# Mutations in a minibinder against a phage XkdN-like protein

Target, a phage XkdN-like protein from Enterococcaceae: MNIKSFMMEVVGDTKEVKLDRFEEPFVIEAISETENDRLKKVHTTKRRSKAGNTVKDLDTDKYGDALLARCVKTPDLQDAELQGYYKTEGSATDTLKAMLLAGEYANLTKEVLELNGFNESEDELKEEVKD

Starting design, an 87-residue minibinder: SLEEKLEEKIEEYKEAMERLRNWDPNSGENFLDVVQDVWDAIEETEKVIIELGNAKPELEDELLEIIEELDEADEEALEIYEEVLNQ

The predicted pose of the binder on its target:
């Protein structure tokens, strides 16, 4: 076993996604598991029970929206002119939602999941079901 | 703004934590209410963090630092809770 063969730069794949209403394609990118874990942490609440036990709840809906917005490289969802046009100043996720028809949003989500190797639908990202 | 709301929530949980640290059985304050205030304030701060992180992905590093501080406060509150209730 050669350990150096496992020493690779973490560079996420990118992909163009053409949505017919737009002259230019969207560009999406994959993220590392480190980035994914950090994103999950930001979207998790922690609640104490009266017995002192901790229950952690990932907000899967907001995590899913944030994942999509994080993976959109083009257009820049933080661009002030873009946010102003859609009247969503201060919110990259609201900007993306305002730009897209529901089917386009679903399509872009599917593409992001496939690019990142989540071989599943949005539903699988939302399932915290284990036994 | 969400940033201002977050600052307010941070002040609130820190004030609640200070009240817990200074709780005195002779003060007339109910201990469990003071502890619950801390846990509630932490949860409210976490909710604002989710909203802000959702809206502004570029703030992730700063929000994670705040989350670490919340975790530390939560653990301290739990330690106080256990010490008082196991006496």
């Amino acid at each position: 076993m050669n350990i150096k063969s496992f020493m690779m730069e973490v560079v996420g794949d990118t992909k163009e996604v053409k949505l017919d209403r737009f002259e230019e394609p969207f560009v999406i990118e994959a993220i590392s598991e480190t980035e994914n874990d950090r994103l999950k942490k930001v979207h998790t609440t922690k609640r104490r029970s009266k017995a002192g036990n901790t229950v952690k709840d990932l907000d899967t809906d907001k995590y899913g929206d944030a994942l999509l917005a994080r993976c959109v490289k083009t257009p820049d969802l933080q661009d002030a002119e873009l946010q102003g046009y859609y009247k969503t100043e201060g919110s990259a996720t609201d900007t993306l939602k305002a730009m897209l028809l529901a089917g386009e949003y679903a399509n872009l989500t599917k593409e992001v999941l496939e690019l990142n190797g989540f071989n599943e639908s949005e539903d699988e990202l939302k399932e915290e079901v284990k036994d | 703004s969400l940033e201002e709301k977050l600052e307010e929530k941070i002040e609130e949980y820190k004030e609640a934590m200070e009240r817990l640290r200074n709780w005195d059985p002779n003060s007339g304050e109910n201990f469990l209410d003071v502890v619950q205030d801390v846990w509630d304030a932490i949860e409210e701060t976490e909710k604002v963090i989710i909203e802000l992180g959702n809206a502004k992905p570029e703030l992730e590093d700063e929000l994670l630092e705040i989350i670490e501080e919340l975790d530390e406060a939560d653990e301290e509150a739990l330690e106080i809770y256990e010490e008082v209730l196991n006496q």

The site on the target comprised a helical surface around Arg38, Val42, His43 and Lys62, a basic strand and loop carrying Lys46, Arg47, Arg48 and Lys50, and a segment from Gly90 to Thr93. The binder met it with helices 2 and 3 and their connecting loop. All structures and outcomes described here were computed, and none was checked by experiment.

## Trial 1: E58D and E60V

E58D with E60V gave a predicted gain over the starting design and became the current lead. In binder helix 3, Asp58 hydrogen-bonded to target Gln78, against which glutamate had only packed. Position 60 gave up its salt bridge to target Arg38 but extended its packing to Leu39 and Val42. Either change could account for the gain.

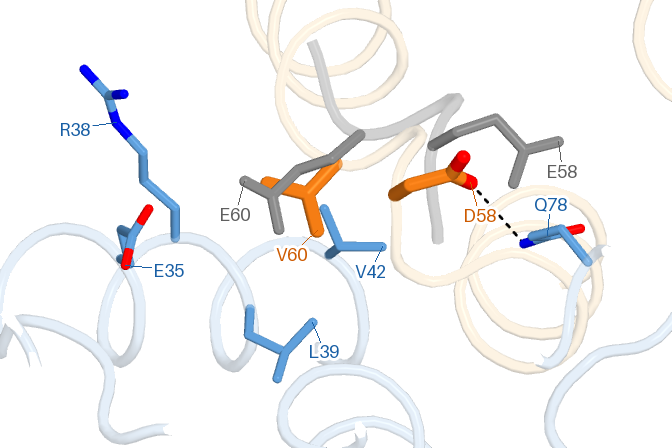
E60V and E58D, with old side chains in gray, new ones in orange, and target Glu35, Arg38, Leu39, Val42 and Gln78 in blue. These views use one predicted model apiece and draw its polar contacts as dashes; only those that persist from model to model count as bonds in the text.

## Trial 2: D71Y

D71Y was predicted to bind worse than the current lead. Asp71, in binder helix 3, had formed a salt bridge with target Lys46. Tyrosine rested against the same lysine, but its neutral ring apparently did not make up for the missing charge.

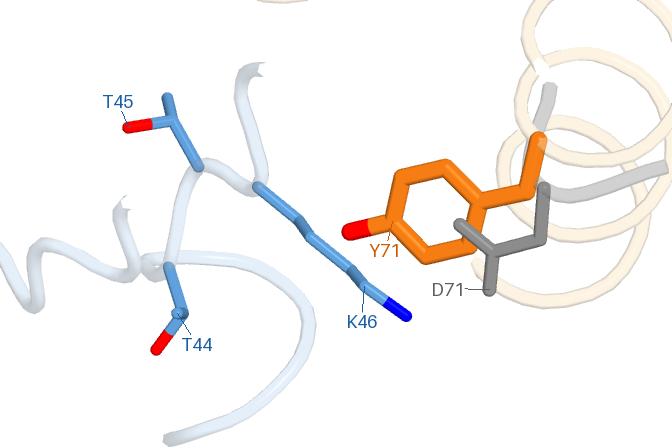
D71Y beside target Thr44, Thr45 and Lys46.

## Trial 3: I50K and D74R

I50K with D74R caused a large predicted loss. Binder Ile50, in helix 2, had packed against target His43, Thr45 and Lys62, while binder Asp74, in helix 3, had paired with target Arg48. The variant could not be placed reliably, possibly because the basic surface repelled the new positive charges.

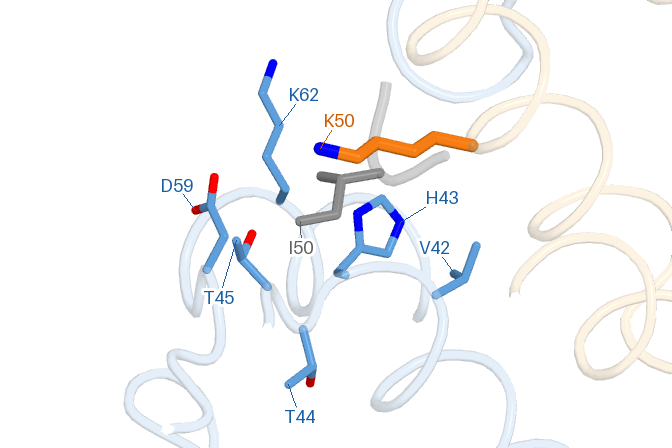
I50K near target His43, Thr45 and Lys62.

## Trial 4: I50Q and A55R

The design with I50Q and A55R was a much poorer predicted binder, and its position on the target was uncertain. Glutamine made a hydrophobic contact polar. Arginine replaced binder Ala55, which had sat against target Ser91 and shared a backbone hydrogen bond with Ala92. Poorer packing or crowding could each be responsible.

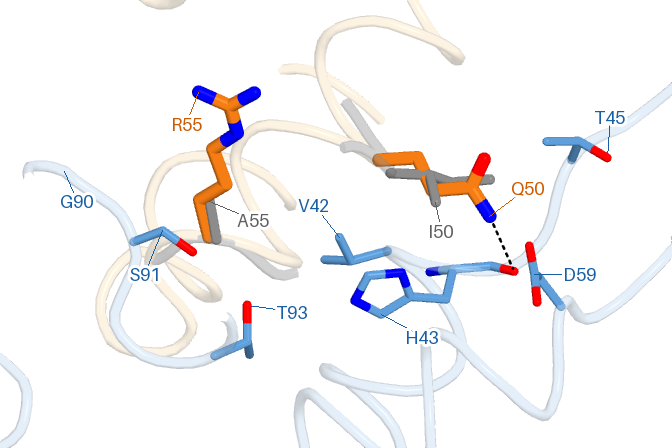
I50Q and A55R with target His43, Thr45, Ser91 and Thr93.

## Trial 5: K56D and P57D

The predicted effect of K56D with P57D was strongly negative. Binder Lys56, in the loop, had touched target Gly90, and binder Pro57, at the start of helix 3, had touched target Ala66. No dependable complex emerged to explain the result, although replacing a rigid proline may have loosened the turn.

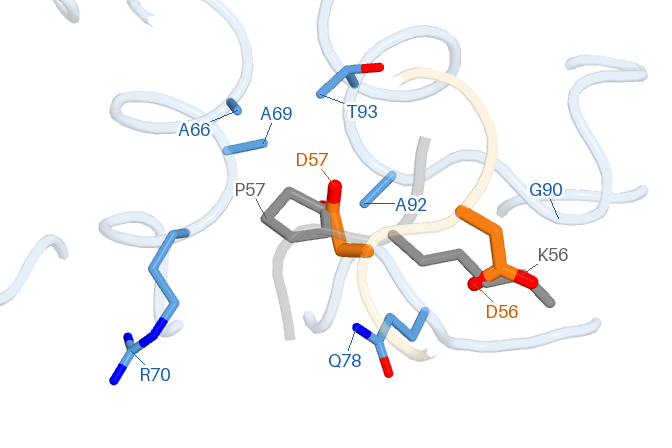
K56D and P57D near target Ala66, Arg70, Gly90 and Ala92.

## Trial 6: Y81R

Y81R was predicted to bind better and joined E58D and E60V in the current lead. Late in binder helix 3, tyrosine had only grazed target Lys50, whereas arginine hydrogen-bonded to its backbone. A long, flexible donor seemed to suit this loop despite the nearby positive charge, and the gain came even though binder Leu78 stopped packing against target Arg48.

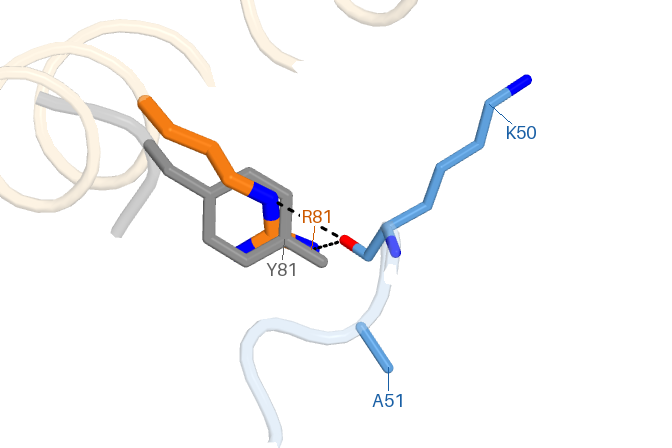
Y81R beside target Lys50 and Ala51.

## Trial 7: D61E

D61E produced a predicted loss. In binder helix 3, glutamate kept the salt bridge to target Arg38 and added packing against it, and binder Pro57 gained contact with target Arg70. These contacts did not explain why the shorter acid was preferred.

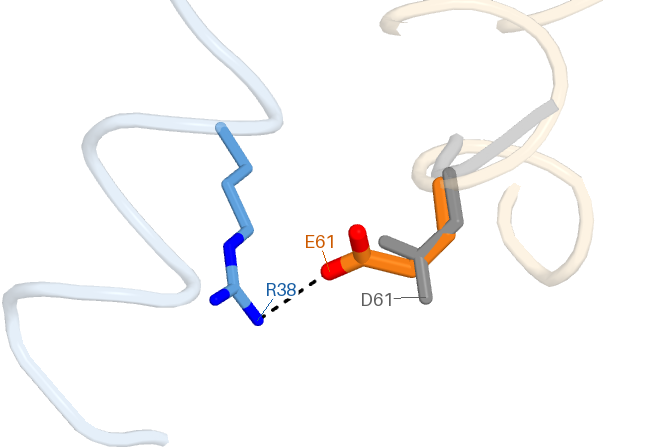
D61E beside target Arg38.

## Trial 8: E46D and D74T

Together, E46D and D74T were predicted to bind much worse. Glu46, in binder helix 2, had lain along target Thr45 and Lys46 and hydrogen-bonded to the Lys46 backbone, but the shorter aspartate scarcely reached that strand. Binder Thr74 touched target Arg48 without the former salt bridge. Contacts with target Arg47, Ala66 and Gln78 also disappeared, and the loss could not be assigned to one mutation.

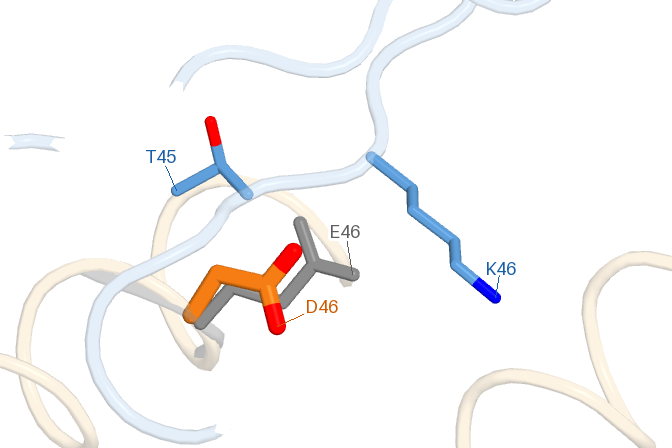
E46D beside target Thr45 and Lys46.

## Trial 9: D58G and L78Y

D58G with L78Y made a poorer predicted binder. Glycine removed the hydrogen bond to target Gln78. Farther along binder helix 3, tyrosine packed against target Arg48 and Gly52, where leucine had made little contact. Any benefit from the ring may have been outweighed by the missing bond or by glycine's flexibility.

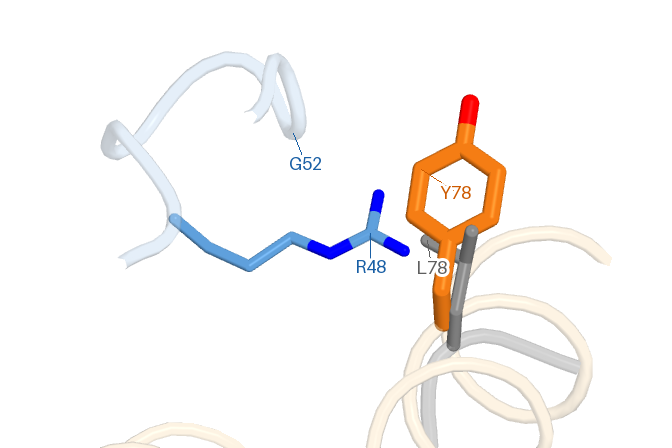
L78Y beside target Arg48 and Gly52.

## Trial 10: E75R and R81E

E75R with R81E had a negative predicted effect. These charge reversals in binder helix 3 removed, respectively, a salt bridge to target Arg48 and the hydrogen bond to the Lys50 backbone. Neither new residue found a lasting partner, consistent with repulsion between arginines and with glutamate's lack of a side-chain donor.

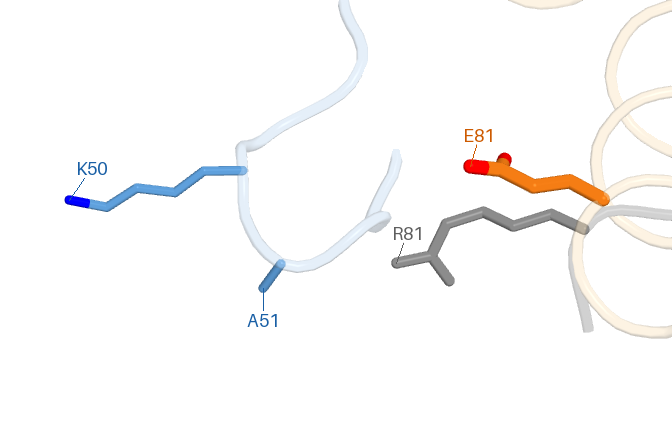
R81E beside target Lys50 and Ala51.

## Trial 11: A55F and L63E

A large predicted loss followed A55F with L63E, and no reliable binding mode was found. Phenylalanine may have been too bulky where binder Ala55 had approached target Ser91 and Ala92. Alternatively, a charge may have been costly where binder Leu63, in helix 3, had met hydrophobic target Val42.

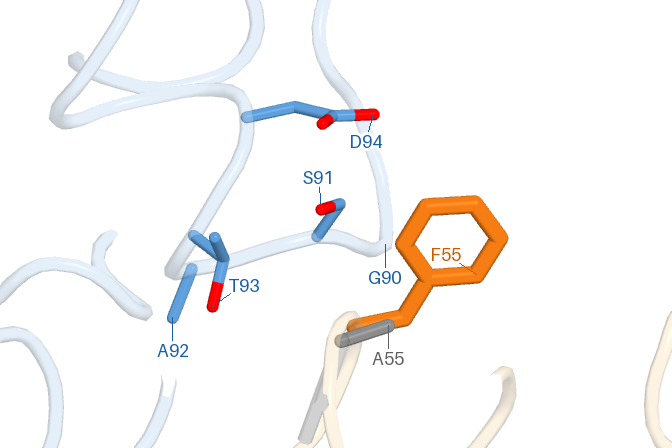
A55F beside target Gly90 through Asp94.

## Trial 12: G53H and V60E

G53H with V60E gave a large predicted gain and became the current lead, retaining E58D and Y81R. In binder helix 2, His53 packed against target Val42 and His43, apparently filling space that glycine had left open. Restoring binder Glu60 recovered the salt bridge to target Arg38 in place of valine's packing. Binder Asn54 also rearranged its hydrogen bonds to target His43 and Thr93. Neither mutation was tested alone, so their shares of the gain remained unknown.

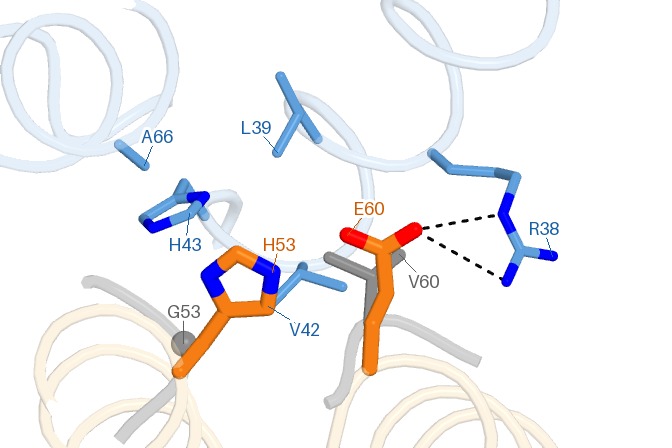
G53H and V60E with target Arg38, Leu39, Val42, His43 and Ala66.

## Trial 13: A55G and D74E

A55G with D74E was predicted to bind worse than the current lead. Binder Glu74 kept salt bridges to target Lys46 and Arg48 and added a hydrogen bond to Thr54, but no longer packed against the basic pair. Binder Gly55 lost alanine's hold on target Ser91 and Ala92, and binder Asn54 lost bonds to the target backbone. Loosening at the end of helix 2 was a plausible cause.

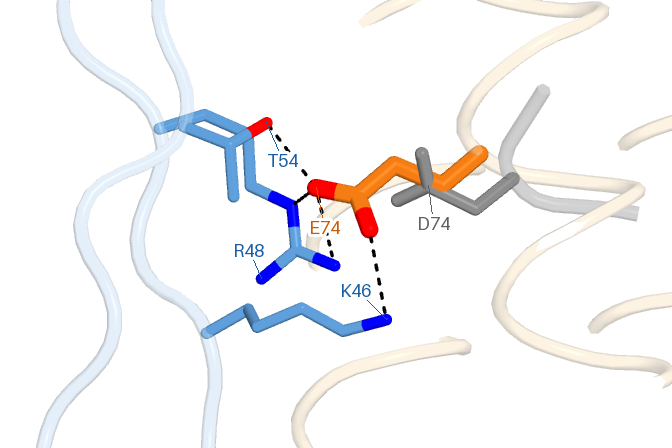
D74E beside target Lys46, Arg48 and Thr54.

## Trial 14: Q36N and R81I

The predicted effect of Q36N with R81I was negative. Gln36, in binder helix 2, had hydrogen-bonded to the target backbone at Arg48, and binder Arg81 had done so at Lys50 and Ala51. Neither replacement kept a stable contact, probably because asparagine was too short and the isoleucine side chain could not donate a hydrogen bond.

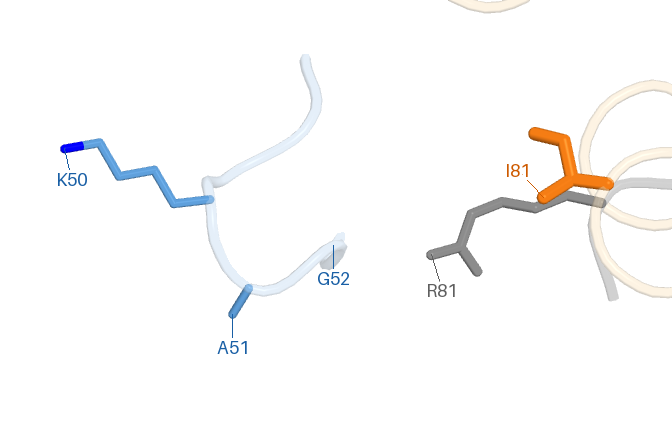
R81I beside target Lys50, Ala51 and Gly52.

## Trial 15: E43R and N54K

E43R with N54K yielded a poorer predicted binder. In binder helix 2, Arg43 paired with target Asp57 but lay close to the like charge of target Arg47. Binder Lys54 paired with target Asp94, abandoning asparagine's hydrogen bonds to His43, Lys62 and Thr93, and binder Ala55 lost its contacts too. The new salt bridges apparently did not compensate.

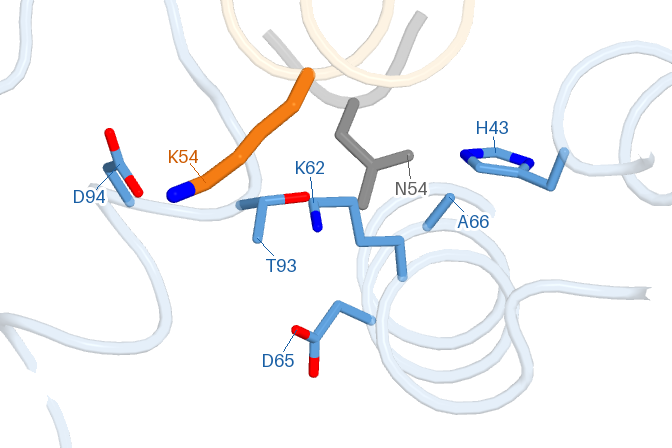
N54K among target His43, Lys62, Thr93 and Asp94.

## Trial 16: E75Y and R81L

E75Y with R81L led to a predicted loss. Tyrosine forfeited the salt bridge to target Arg48, and leucine the backbone hydrogen bonds to target Lys50 and Ala51. Neither settled against the target, suggesting that hydrophobic bulk was no substitute for these polar contacts.

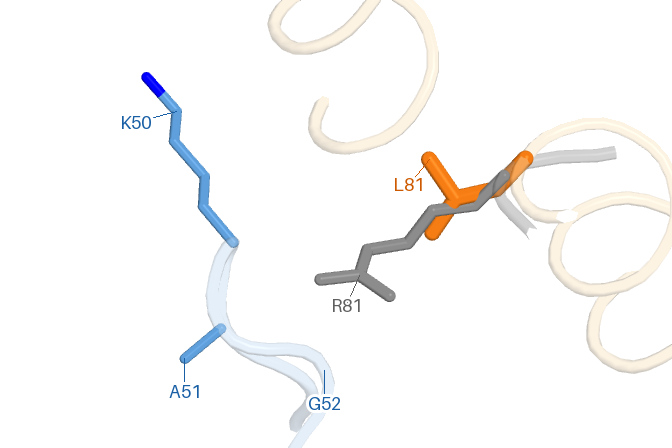
R81L beside target Lys50, Ala51 and Gly52.

## Trial 17: I50H

I50H was predicted to bind worse. Histidine kept isoleucine's contacts with target His43 and Lys62, reached Thr44 and Thr45, and hydrogen-bonded to Asp59 and the Val42 backbone. However, binder Asn54 lost its hydrogen bond to target His43 and its packing against Thr93. Burying a polar ring and disturbing this neighbor may have cost more than the new bonds returned.

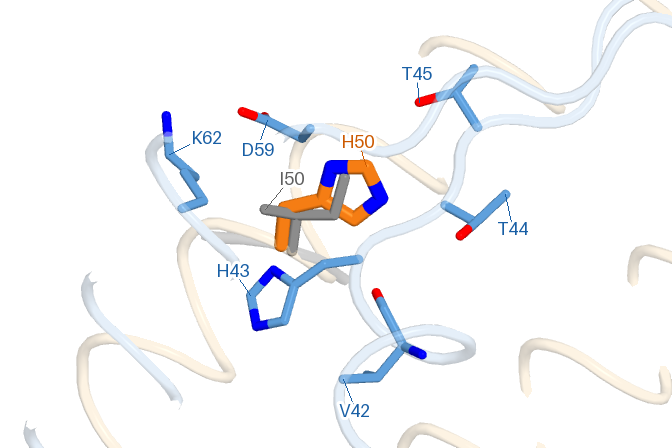
I50H among target Val42 through Thr45, Asp59 and Lys62.

## Trial 18: L78V

L78V left predicted binding essentially unchanged and was not carried forward. Both leucine and valine only brushed target Arg48, as expected for a peripheral position. The salt bridge from binder Glu75 to target Arg48 also vanished, suggesting that it contributed little.

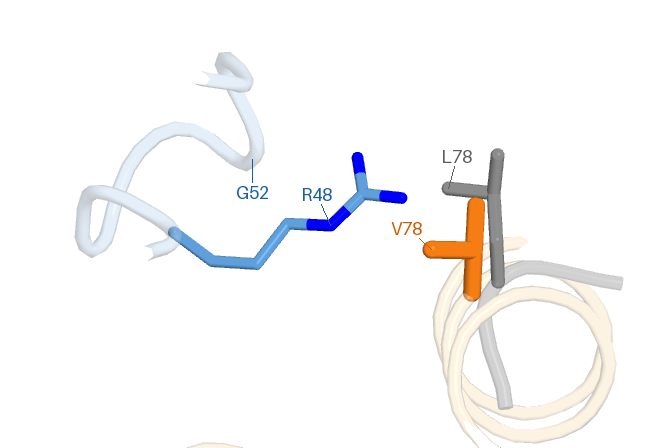
L78V beside target Arg48 and Gly52.

## Trial 19: D71K

D71K had a negative predicted effect. Lysine lost the salt bridge to target Lys46 and made no persistent contact, and binder Glu75 parted from target Arg48. Together with D71Y, this pointed to a preference for negative charge at position 71.

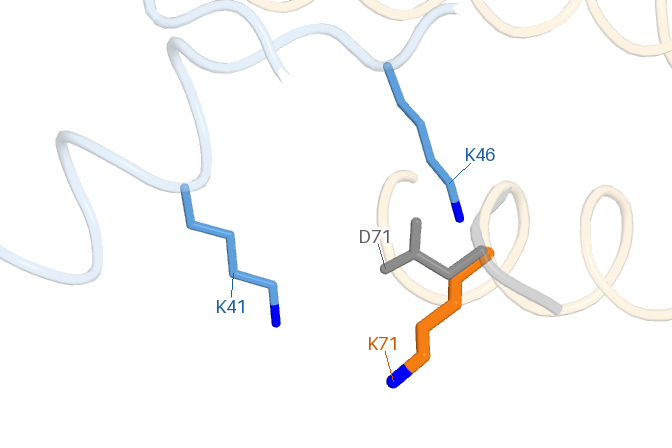
D71K near target Lys41 and Lys46.

## Final design

The design from trial 12 was the best overall and a much better predicted binder than the starting design. It carried G53H, E58D and Y81R, with position 60 returned to glutamate, and its interface was modelled with confidence.

Final sequence: SLEEKLEEKIEEYKEAMERLRNWDPNSGENFLDVVQDVWDAIEETEKVIIELHNAKPDLEDELLEIIEELDEADEEALEIREEVLNQ

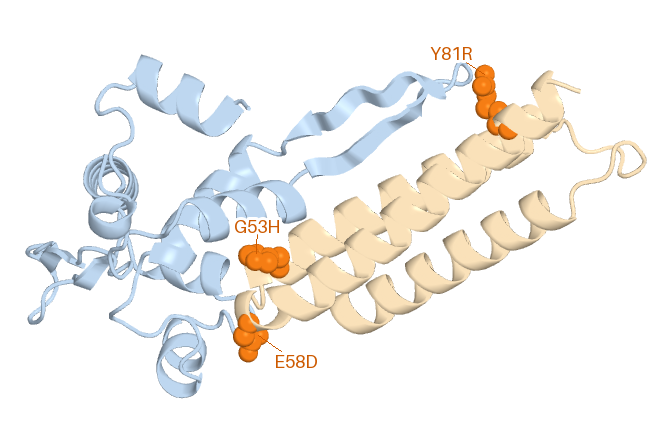
The final complex, with the target in pale blue, the binder in pale orange, and the G53H, E58D and Y81R side chains as orange spheres.

## What the predictions favored

The predictions favored binder acids opposite the target's basic side chains: Asp61 at Arg38, Asp71 at Lys46, and Asp74 at Lys46 and Arg48. They also favored binder side chains long enough to hydrogen-bond to the target backbone along the strand and loop. The evidence was clearest for Arg81, while that for Gln36, Glu46 and Asp74 came from paired mutations.

At the end of binder helix 2, the preferred arrangement was hydrophobic Ile50 against target His43 and Lys62, binder His53 against target Val42 and His43, and hydrogen-bonding Asn54 and small Ala55 facing target Ser91 to Thr93. Binder position 60 held either valine or glutamate in improved designs, and position 78 tolerated valine.

The predictions argued against polar residues at binder position 50, removing the acid at 71 or lengthening the one at 61. Paired mutations also cautioned against bulk or glycine at 55, acids at 56 and 57, and losing the acid at 74 or the donor at 81. Added contacts often brought no predicted gain when existing hydrogen bonds were lost.